Scientist: The target is a phage head-tail connector protein, or possibly one domain of it: MANDSILERVKNALGITDDYQDDTLTEYVNEVIDFLKEAGVKEQNITIGVITRGVADLWSYGANDGNLSSYFIQRASQLALK

The starting design is a 90-residue minibinder: MSKKKLKRALRRLIVLLIIRLLKYLDKDLEEKFRQMIEALEKARKMPPEKGIDYVEDEVLKNAKPEANPEIKRQARRIRRRLRKAKKKAQ

This is the structural model for those sequences.
């Protein structure tokens, strides 16, 4: 479950300053964290940076496309192999 | 669940499988990532069930035999999740 600190840090990294999209952003944060855990990334290696990249991918490909970029997939793979 | 949401969920299952199986490839790290990208590109053009079969077969060909049971178990788990996702979309 995403907490307020994670959401605010992701919003800061993405330059989002309002609250109108908080429910959607929280959903994306949780989806990215769950994906990383299922992929085998240890929780200690799930950093704000990799979360932000995943959320940016979900956010920038149109709200409902949900495609994760090759960059995110490769980074997740690197972390999963640690 | 909309058609777009289903397609996205199914695509993520294939990505998840590829990432979880990378450690079983008997290859160095650079070759693992090259094969991962190639596999993603090919599986994207297939029906999801065939994409899972393709990924499993590619890993089995390039893994030590000791890993075969776990590779098959992971693919079976992903197939189960794919069937569950399709039922929810009906």
């Amino acid at each position: 479950m995403a907490n307020d600190s994670i959401l605010e840090r992701v919003k800061n990294a993405l330059g989002i300053t309002d609250d109108y999209q908080d429910d959607t952003l929280t959903e994306y944060v949780n989806e990215v964290i769950d994906f990383l855990k299922e992929a085998g990334v240890k929780e200690q290696n799930i950093t704000i940076g990799v979360i932000t990249r995943g959320v940016a991918d979900l956010w920038s490909y149109g709200a409902n496309d949900g495609n994760l970029s090759s960059y995110f997939i490769q980074r997740a793979s690197q972390l999963a192999l640690k | 669940m909309s058609k777009k949401k289903l397609k996205r969920a199914l695509r993520r299952l294939i990505v998840l499988l590829i990432i979880r199986l990378l450690k079983y490839l008997d290859k160095d790290l650079e070759e693992k990532f090259r094969q991962m990208i190639e596999a993603l590109e090919k599986a994207r053009k297939m029906p999801p069930e065939k994409g899972i079969d393709y990924v499993e077969d590619e890993v089995l060909k390039n893994a030590k035999p000791e890993a075969n049971p776990e590779i098959k178990r992971q693919a079976r788990r992903i197939r189960r999740r794919l069937r569950k996702a399709k039922k929810k979309a009906q």

How does it sit?

Colleague: The structures and binding effects here all come from computation, not measurement. The binder's first helix lays Val15, Leu16 and Ile19 over a patch formed by target Phe35, Ala39 and Ile73. Its second helix brings Phe33, Met36 and Leu40 against the target helix running from Ile73 to Leu81. Binder Arg12 and Arg81 form salt bridges with target Glu31 and Glu38, respectively. This design is our first template.

Scientist: What's the likely effect of F33E?

Colleague: Likely a large loss in binding. Binder Phe33 rests against target Ser77, Gln78 and Leu81, whereas glutamate only grazes that helix. Replacing a broad nonpolar ring with a charge that prefers water probably explains the loss.

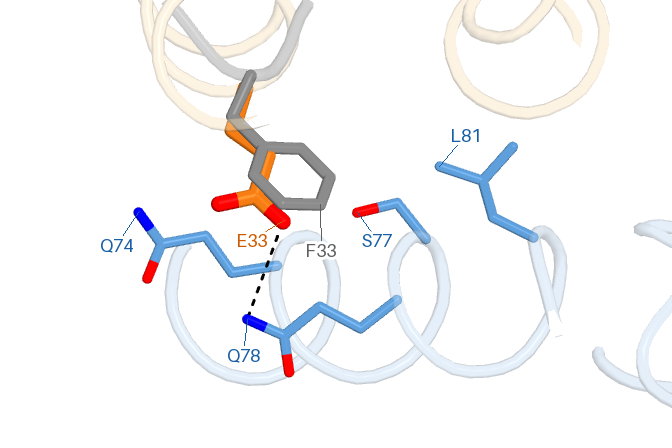
F33E beside target Ser77, Gln78 and Leu81, with the old side chain gray, the new one orange and target residues blue, as in all close-ups. Only one of the repeated predictions is pictured each time, with dashes for its possible hydrogen bonds; only those that persist from model to model count as bonds in the text.

Scientist: Would L16I/F33M tighten or loosen the grip on the target?

Colleague: Tighten it, by prediction, so this mutant becomes the template. Binder Ile16 keeps leucine's contacts with target Phe35 and Glu38 but leaves Ala39, and Met33 touches only target Ser77. Both stay nonpolar and may fit more comfortably, but the reduced contacts don't explain the gain, and neither mutation can be credited alone.

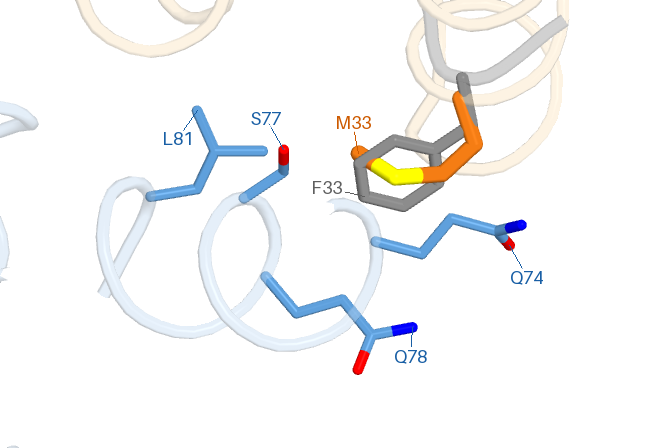
F33M beside target Gln74, Ser77, Gln78 and Leu81.

Scientist: Does the M33L/R81Y mutant retain less affinity than the template?

Colleague: Yes, far less is predicted. Branched Leu33 only skims target Ser77, where the longer methionine settles. On the fourth helix, uncharged Tyr81 loses arginine's salt bridge to target Glu38. Either could be costly.

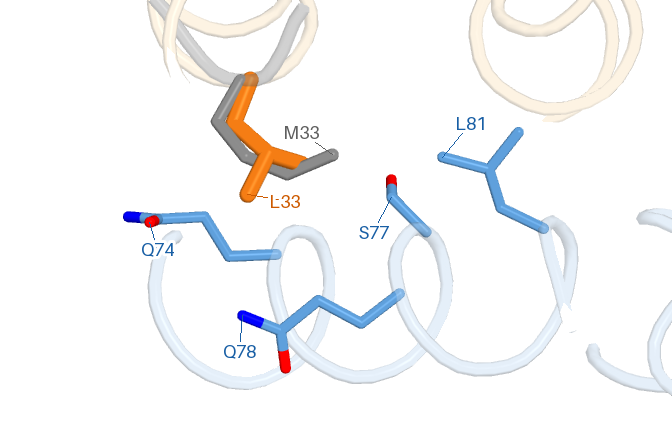
M33L near target Gln74, Ser77 and Gln78.

Scientist: What should we expect from K4E/R12S/I19T?

Colleague: A large predicted loss, with no reliable placement on the target. In the template, binder Lys4 pairs with target Asp65, Arg12 with Glu31, and Ile19 covers Phe35 and Ala39. Reversing a charge, removing another and putting a polar group on that patch could each contribute.

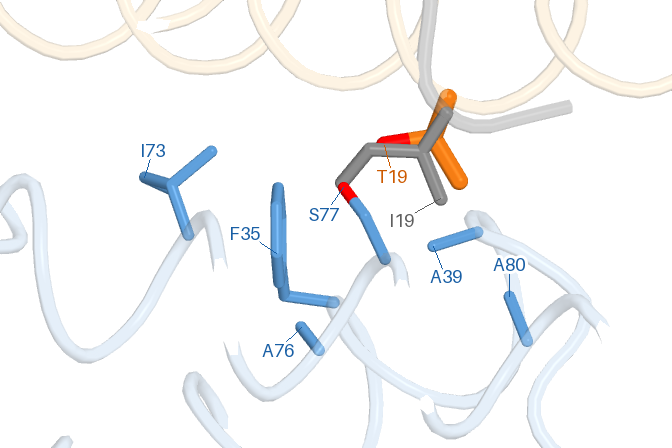
I19T with target Phe35, Ala39 and Ile73.

Scientist: Would R12Q tighten or loosen the grip?

Colleague: Tighten it, in the model, and it becomes the template. Binder Arg12 has its salt bridge to target Glu31 and a hydrogen bond to the Gly66 backbone. Gln12 instead hydrogen-bonds to Glu31 and nestles against Phe35 and Leu68. Binder Lys5 also gains a salt bridge to target Glu27. I infer that close fit matters more than positive charge at position 12.

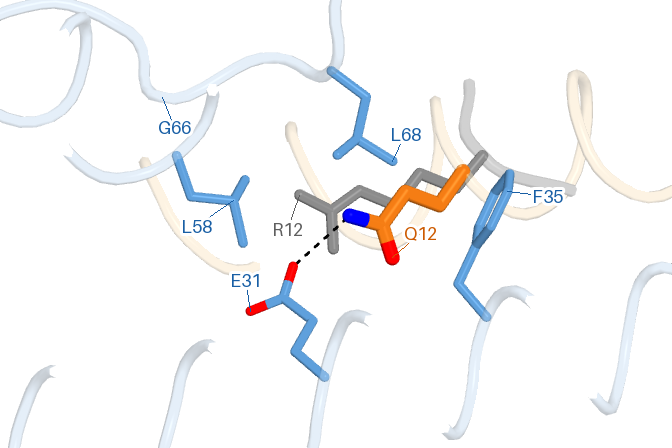
R12Q among target Glu31, Phe35, Gly66 and Leu68.

Scientist: Does P69E leave less affinity than the template has?

Colleague: No, about the same is predicted. Position 69 is on the binder's fourth helix, and neither proline nor glutamate there makes lasting contact with the target. The template stays.

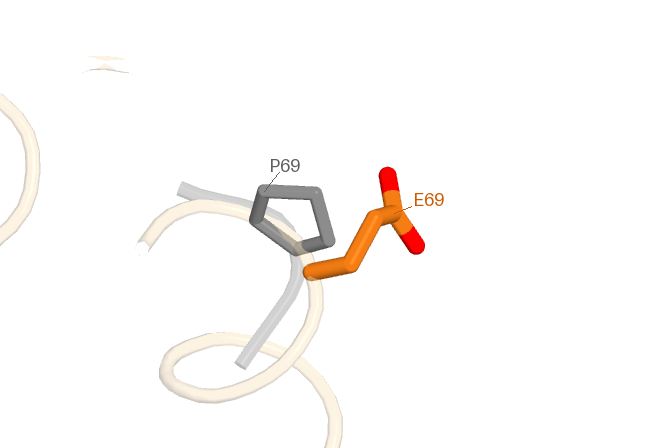
P69E, with no target residue near enough to draw.

Scientist: What's the likely effect of K4N/K5Y/R20W?

Colleague: Likely a large loss in binding. Binder Asn4 hardly reaches target Asp65, where lysine lies alongside it, and Tyr5 loses the salt bridge to Glu27. Trp20 leans on target Ala39 and Gly40 but gives up arginine's hydrogen bond to the Glu38 backbone. Stripping positive charges from a helix facing acidic residues is a plausible cause.

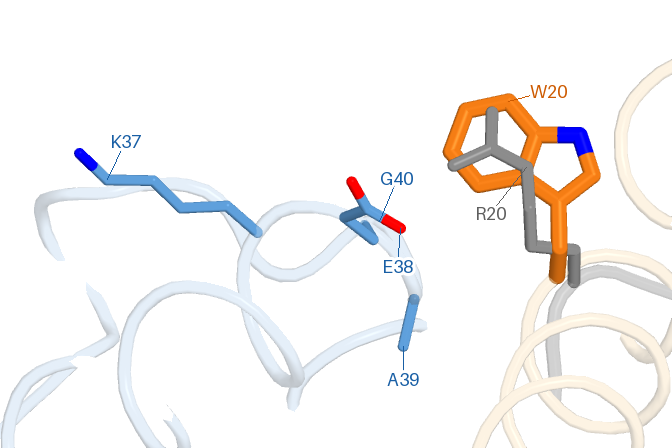
R20W beside target Glu38, Ala39 and Gly40.

Scientist: Would L22E/M33L strengthen or weaken the hold?

Colleague: Weaken it greatly, the predictions say. Binder Leu22 sits against target Ser77 and Leu81, while Glu22 hydrogen-bonds to Ser77 and abandons Leu81. Leu33 loses methionine's contact with Ser77, and binder Met36 comes away from Ile73, Gln74 and Ser77. The new hydrogen bond apparently cannot repay so much lost packing.

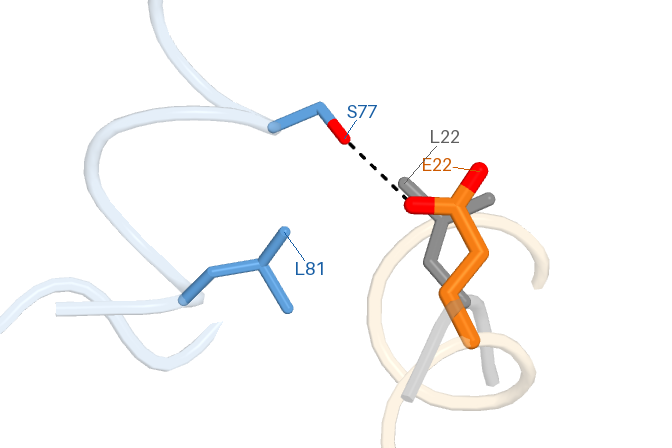
L22E beside target Ser77 and Leu81.

Scientist: Does the K32V/M36L/L40F mutant retain less affinity?

Colleague: Yes, it is predicted to retain less. All of these lie on the binder's second helix. Met36 spans target Ile73, Gln74 and Ser77, but Leu36 reaches only Ile73. Phe40 touches Ile73 as leucine does, and Val32 drops lysine's faint contact with Leu81. The shorter reach at 36 is a suspect, though it isn't isolated.

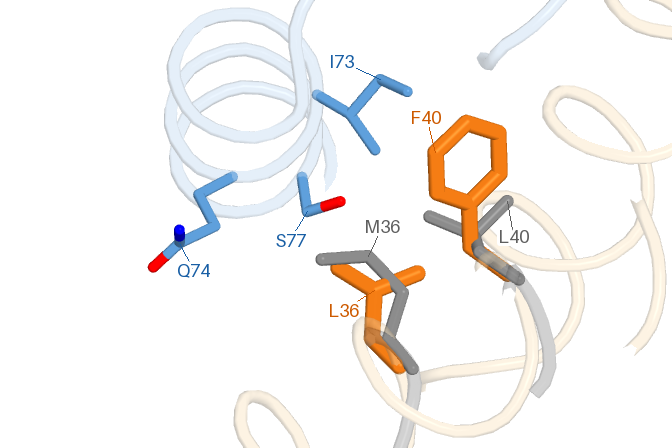
M36L and L40F beside target Ile73, Gln74 and Ser77.

Scientist: What is R11E/Q12L/M33F likely to do?

Colleague: Likely cause a large loss in binding. Binder Glu11 mostly withdraws from target Asn67, which arginine lies against. Leu12 keeps Phe35 and Leu68 but cannot hydrogen-bond to Glu31. Phe33 covers more than methionine, from target Gln74 to Leu81, so wider contact there is no guarantee. A new negative charge near this acidic surface may also hurt.

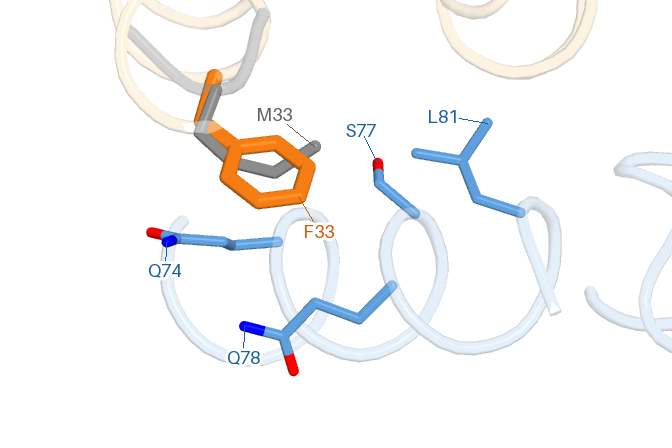
M33F beside target Gln74, Ser77, Gln78 and Leu81.

Scientist: Would R8K/I19V tighten or loosen the grip?

Colleague: Loosen it sharply, by prediction. Binder Lys8 keeps arginine's salt bridge to target Glu31 and adds a hydrogen bond to the Gly66 backbone. The smaller Val19 touches Ala39 and Ser77 but loses Phe35. Binder Gln12 also lets go of Glu31 and Leu68, and Lys5 of Glu27. These conservative mutations seem to unsettle much of the first helix's fit.

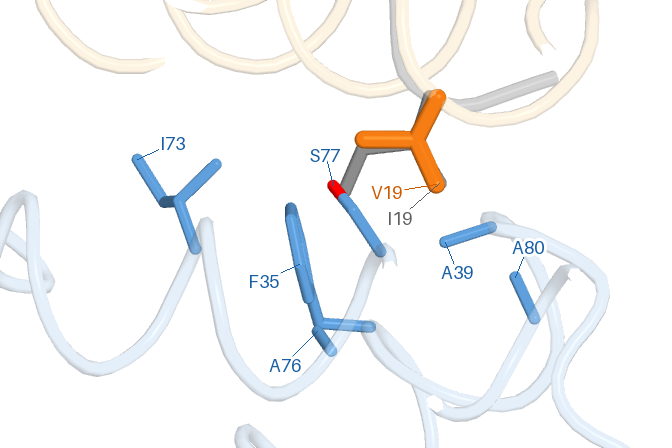
I19V among target Phe35, Ala39 and Ser77.

Scientist: Does K4R/A9L hold less affinity than the template?

Colleague: No, it is expected to hold about the same, and the template stays. Binder Lys4 lies along target Asn64 and Asp65, while Arg4 just brushes Asp65, keeping the positive charge nearby. Position 9 has no stable target contact as alanine or leucine.

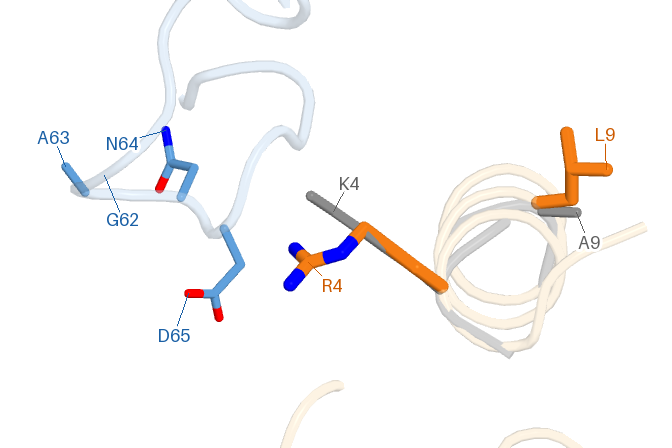
K4R near target Asn64 and Asp65.

Scientist: What's the likely effect of Q12W?

Colleague: Likely no real change. Binder Trp12 gives up glutamine's hydrogen bond to target Glu31 but spreads over Glu31, Phe35, Leu58 and Leu68. The extra packing may offset the lost bond, and the site evidently has room for a large ring. The template keeps Gln12.

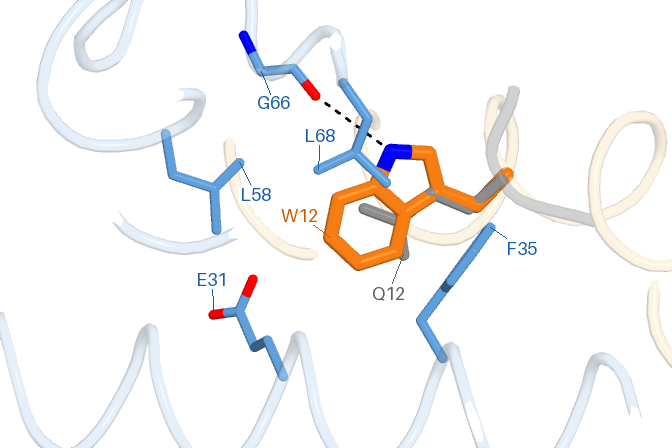
Q12W among target Glu31, Phe35, Leu58 and Leu68.

Scientist: Would K4R/L40V/R44E tighten or loosen the grip?

Colleague: Tighten it, according to the model, making this the template. Binder Arg4 rests on target Asp65 without lysine's Asn64 contact, Val40 loses leucine's contact with Ile73, and position 44 stays clear of the target either way. Elsewhere, binder Arg11 gains a hydrogen bond to the Leu68 backbone and Ile19 reaches Ser77, which Met36 leaves. The binder may settle slightly differently, but the mutated residues' own contacts don't explain the gain.

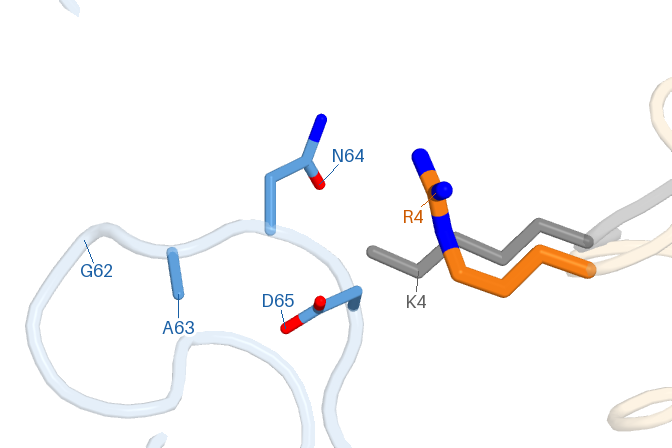
K4R next to target Asn64 and Asp65.

Scientist: Does the I37M mutant retain less affinity?

Colleague: No, about the same by prediction. On the binder's second helix, Ile37 touches target Gln74, and the longer methionine adds Ser70. That extra reach to a small polar residue seems to bring little, so Ile37 stays.

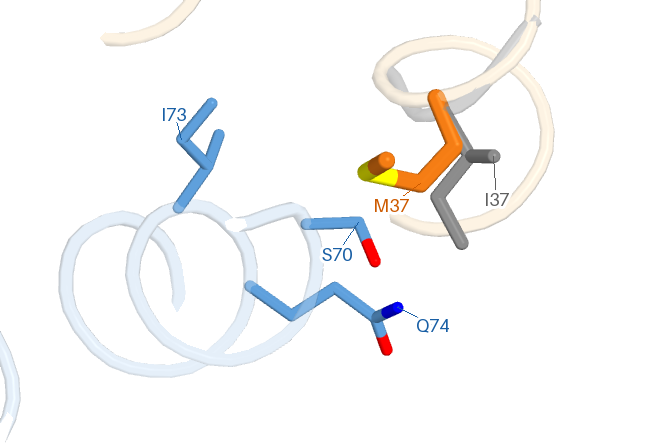
I37M beside target Ser70, Ile73 and Gln74.

Scientist: What's the likely effect of M36Y/R81N?

Colleague: Likely a large loss in binding. Binder Tyr36 keeps target Ile73 but loses methionine's contact with Gln74. Short, neutral Asn81 cannot keep the salt bridge to Glu38, although binder Arg77 takes it up. Binder Arg11 also loses its backbone hydrogen bond, and Ile37 leaves Gln74. A rigid ring at 36 may disturb the fit, but the two mutations can't be separated.

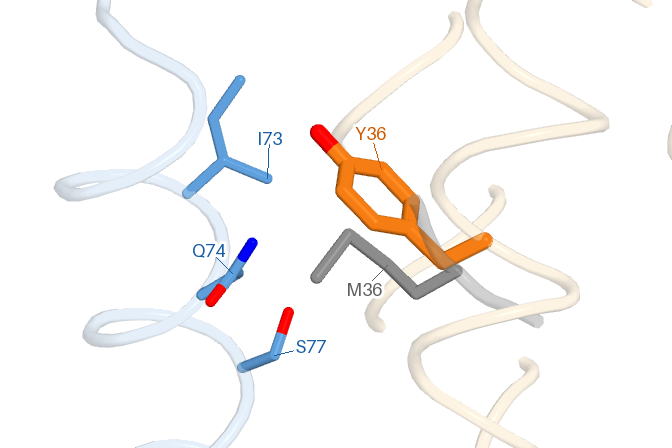
M36Y beside target Ile73, Gln74 and Ser77.

Scientist: Would R8H/I19V/L22E strengthen or weaken the hold?

Colleague: Weaken it greatly, by prediction, leaving no trustworthy bound arrangement. In the template, binder Arg8 pairs with target Glu31 and touches Leu58, Ile19 covers Phe35, Ala39 and Ser77, and Leu22 meets Leu81. A mostly neutral histidine, a smaller valine and a charged glutamate plausibly undermine contacts all along the first helix.

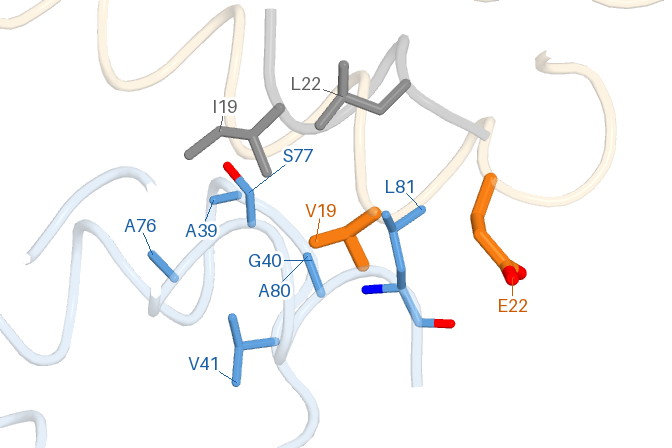
I19V and L22E near target Ala39, Ser77 and Leu81, with the mutant laid onto the template's pose.

Scientist: Which design comes out best overall?

Colleague: The one carrying K4R/R12Q/L16I/F33M/L40V/R44E. It is predicted to bind far better than the start, with a confidently modelled interface.

Its sequence is: MSKRKLKRALRQLIVILIIRLLKYLDKDLEEKMRQMIEAVEKAEKMPPEKGIDYVEDEVLKNAKPEANPEIKRQARRIRRRLRKAKKKAQ

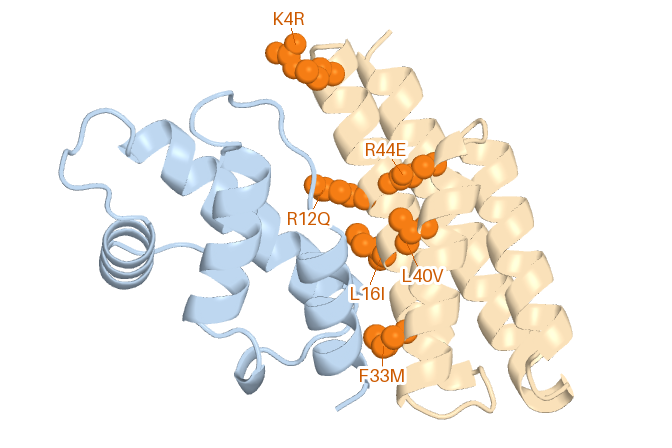
The final complex, with the target pale blue, the binder pale orange and side chains that differ from the start as orange spheres.

Scientist: So what does this target want from a binder?

Colleague: The predictions favor a nonpolar center, with binder Val15, Ile16 and Ile19 around target Phe35, Ala39 and Ile73, and Leu22 against Leu81. Flexible methionines at binder positions 33 and 36 suit the target helix bearing Gln74 and Ser77. At position 12, glutamine or tryptophan fits against target Glu31, Phe35 and Leu68.

Around that center, they favor positive side chains: binder Arg4 by target Asp65, Arg8 at Glu31 and Arg81 at Glu38, with Arg11 and Arg20 hydrogen-bonding to the target backbone. Binder positions 9, 37 and 69 appear tolerant of the changes tried.

They disfavor glutamate at 33 most directly. Mutants that put glutamate at 22, shrink Ile19, replace Met36, put leucine at 33 or remove the interface's outer positive charges also fare poorly, though those warnings come from combined mutations.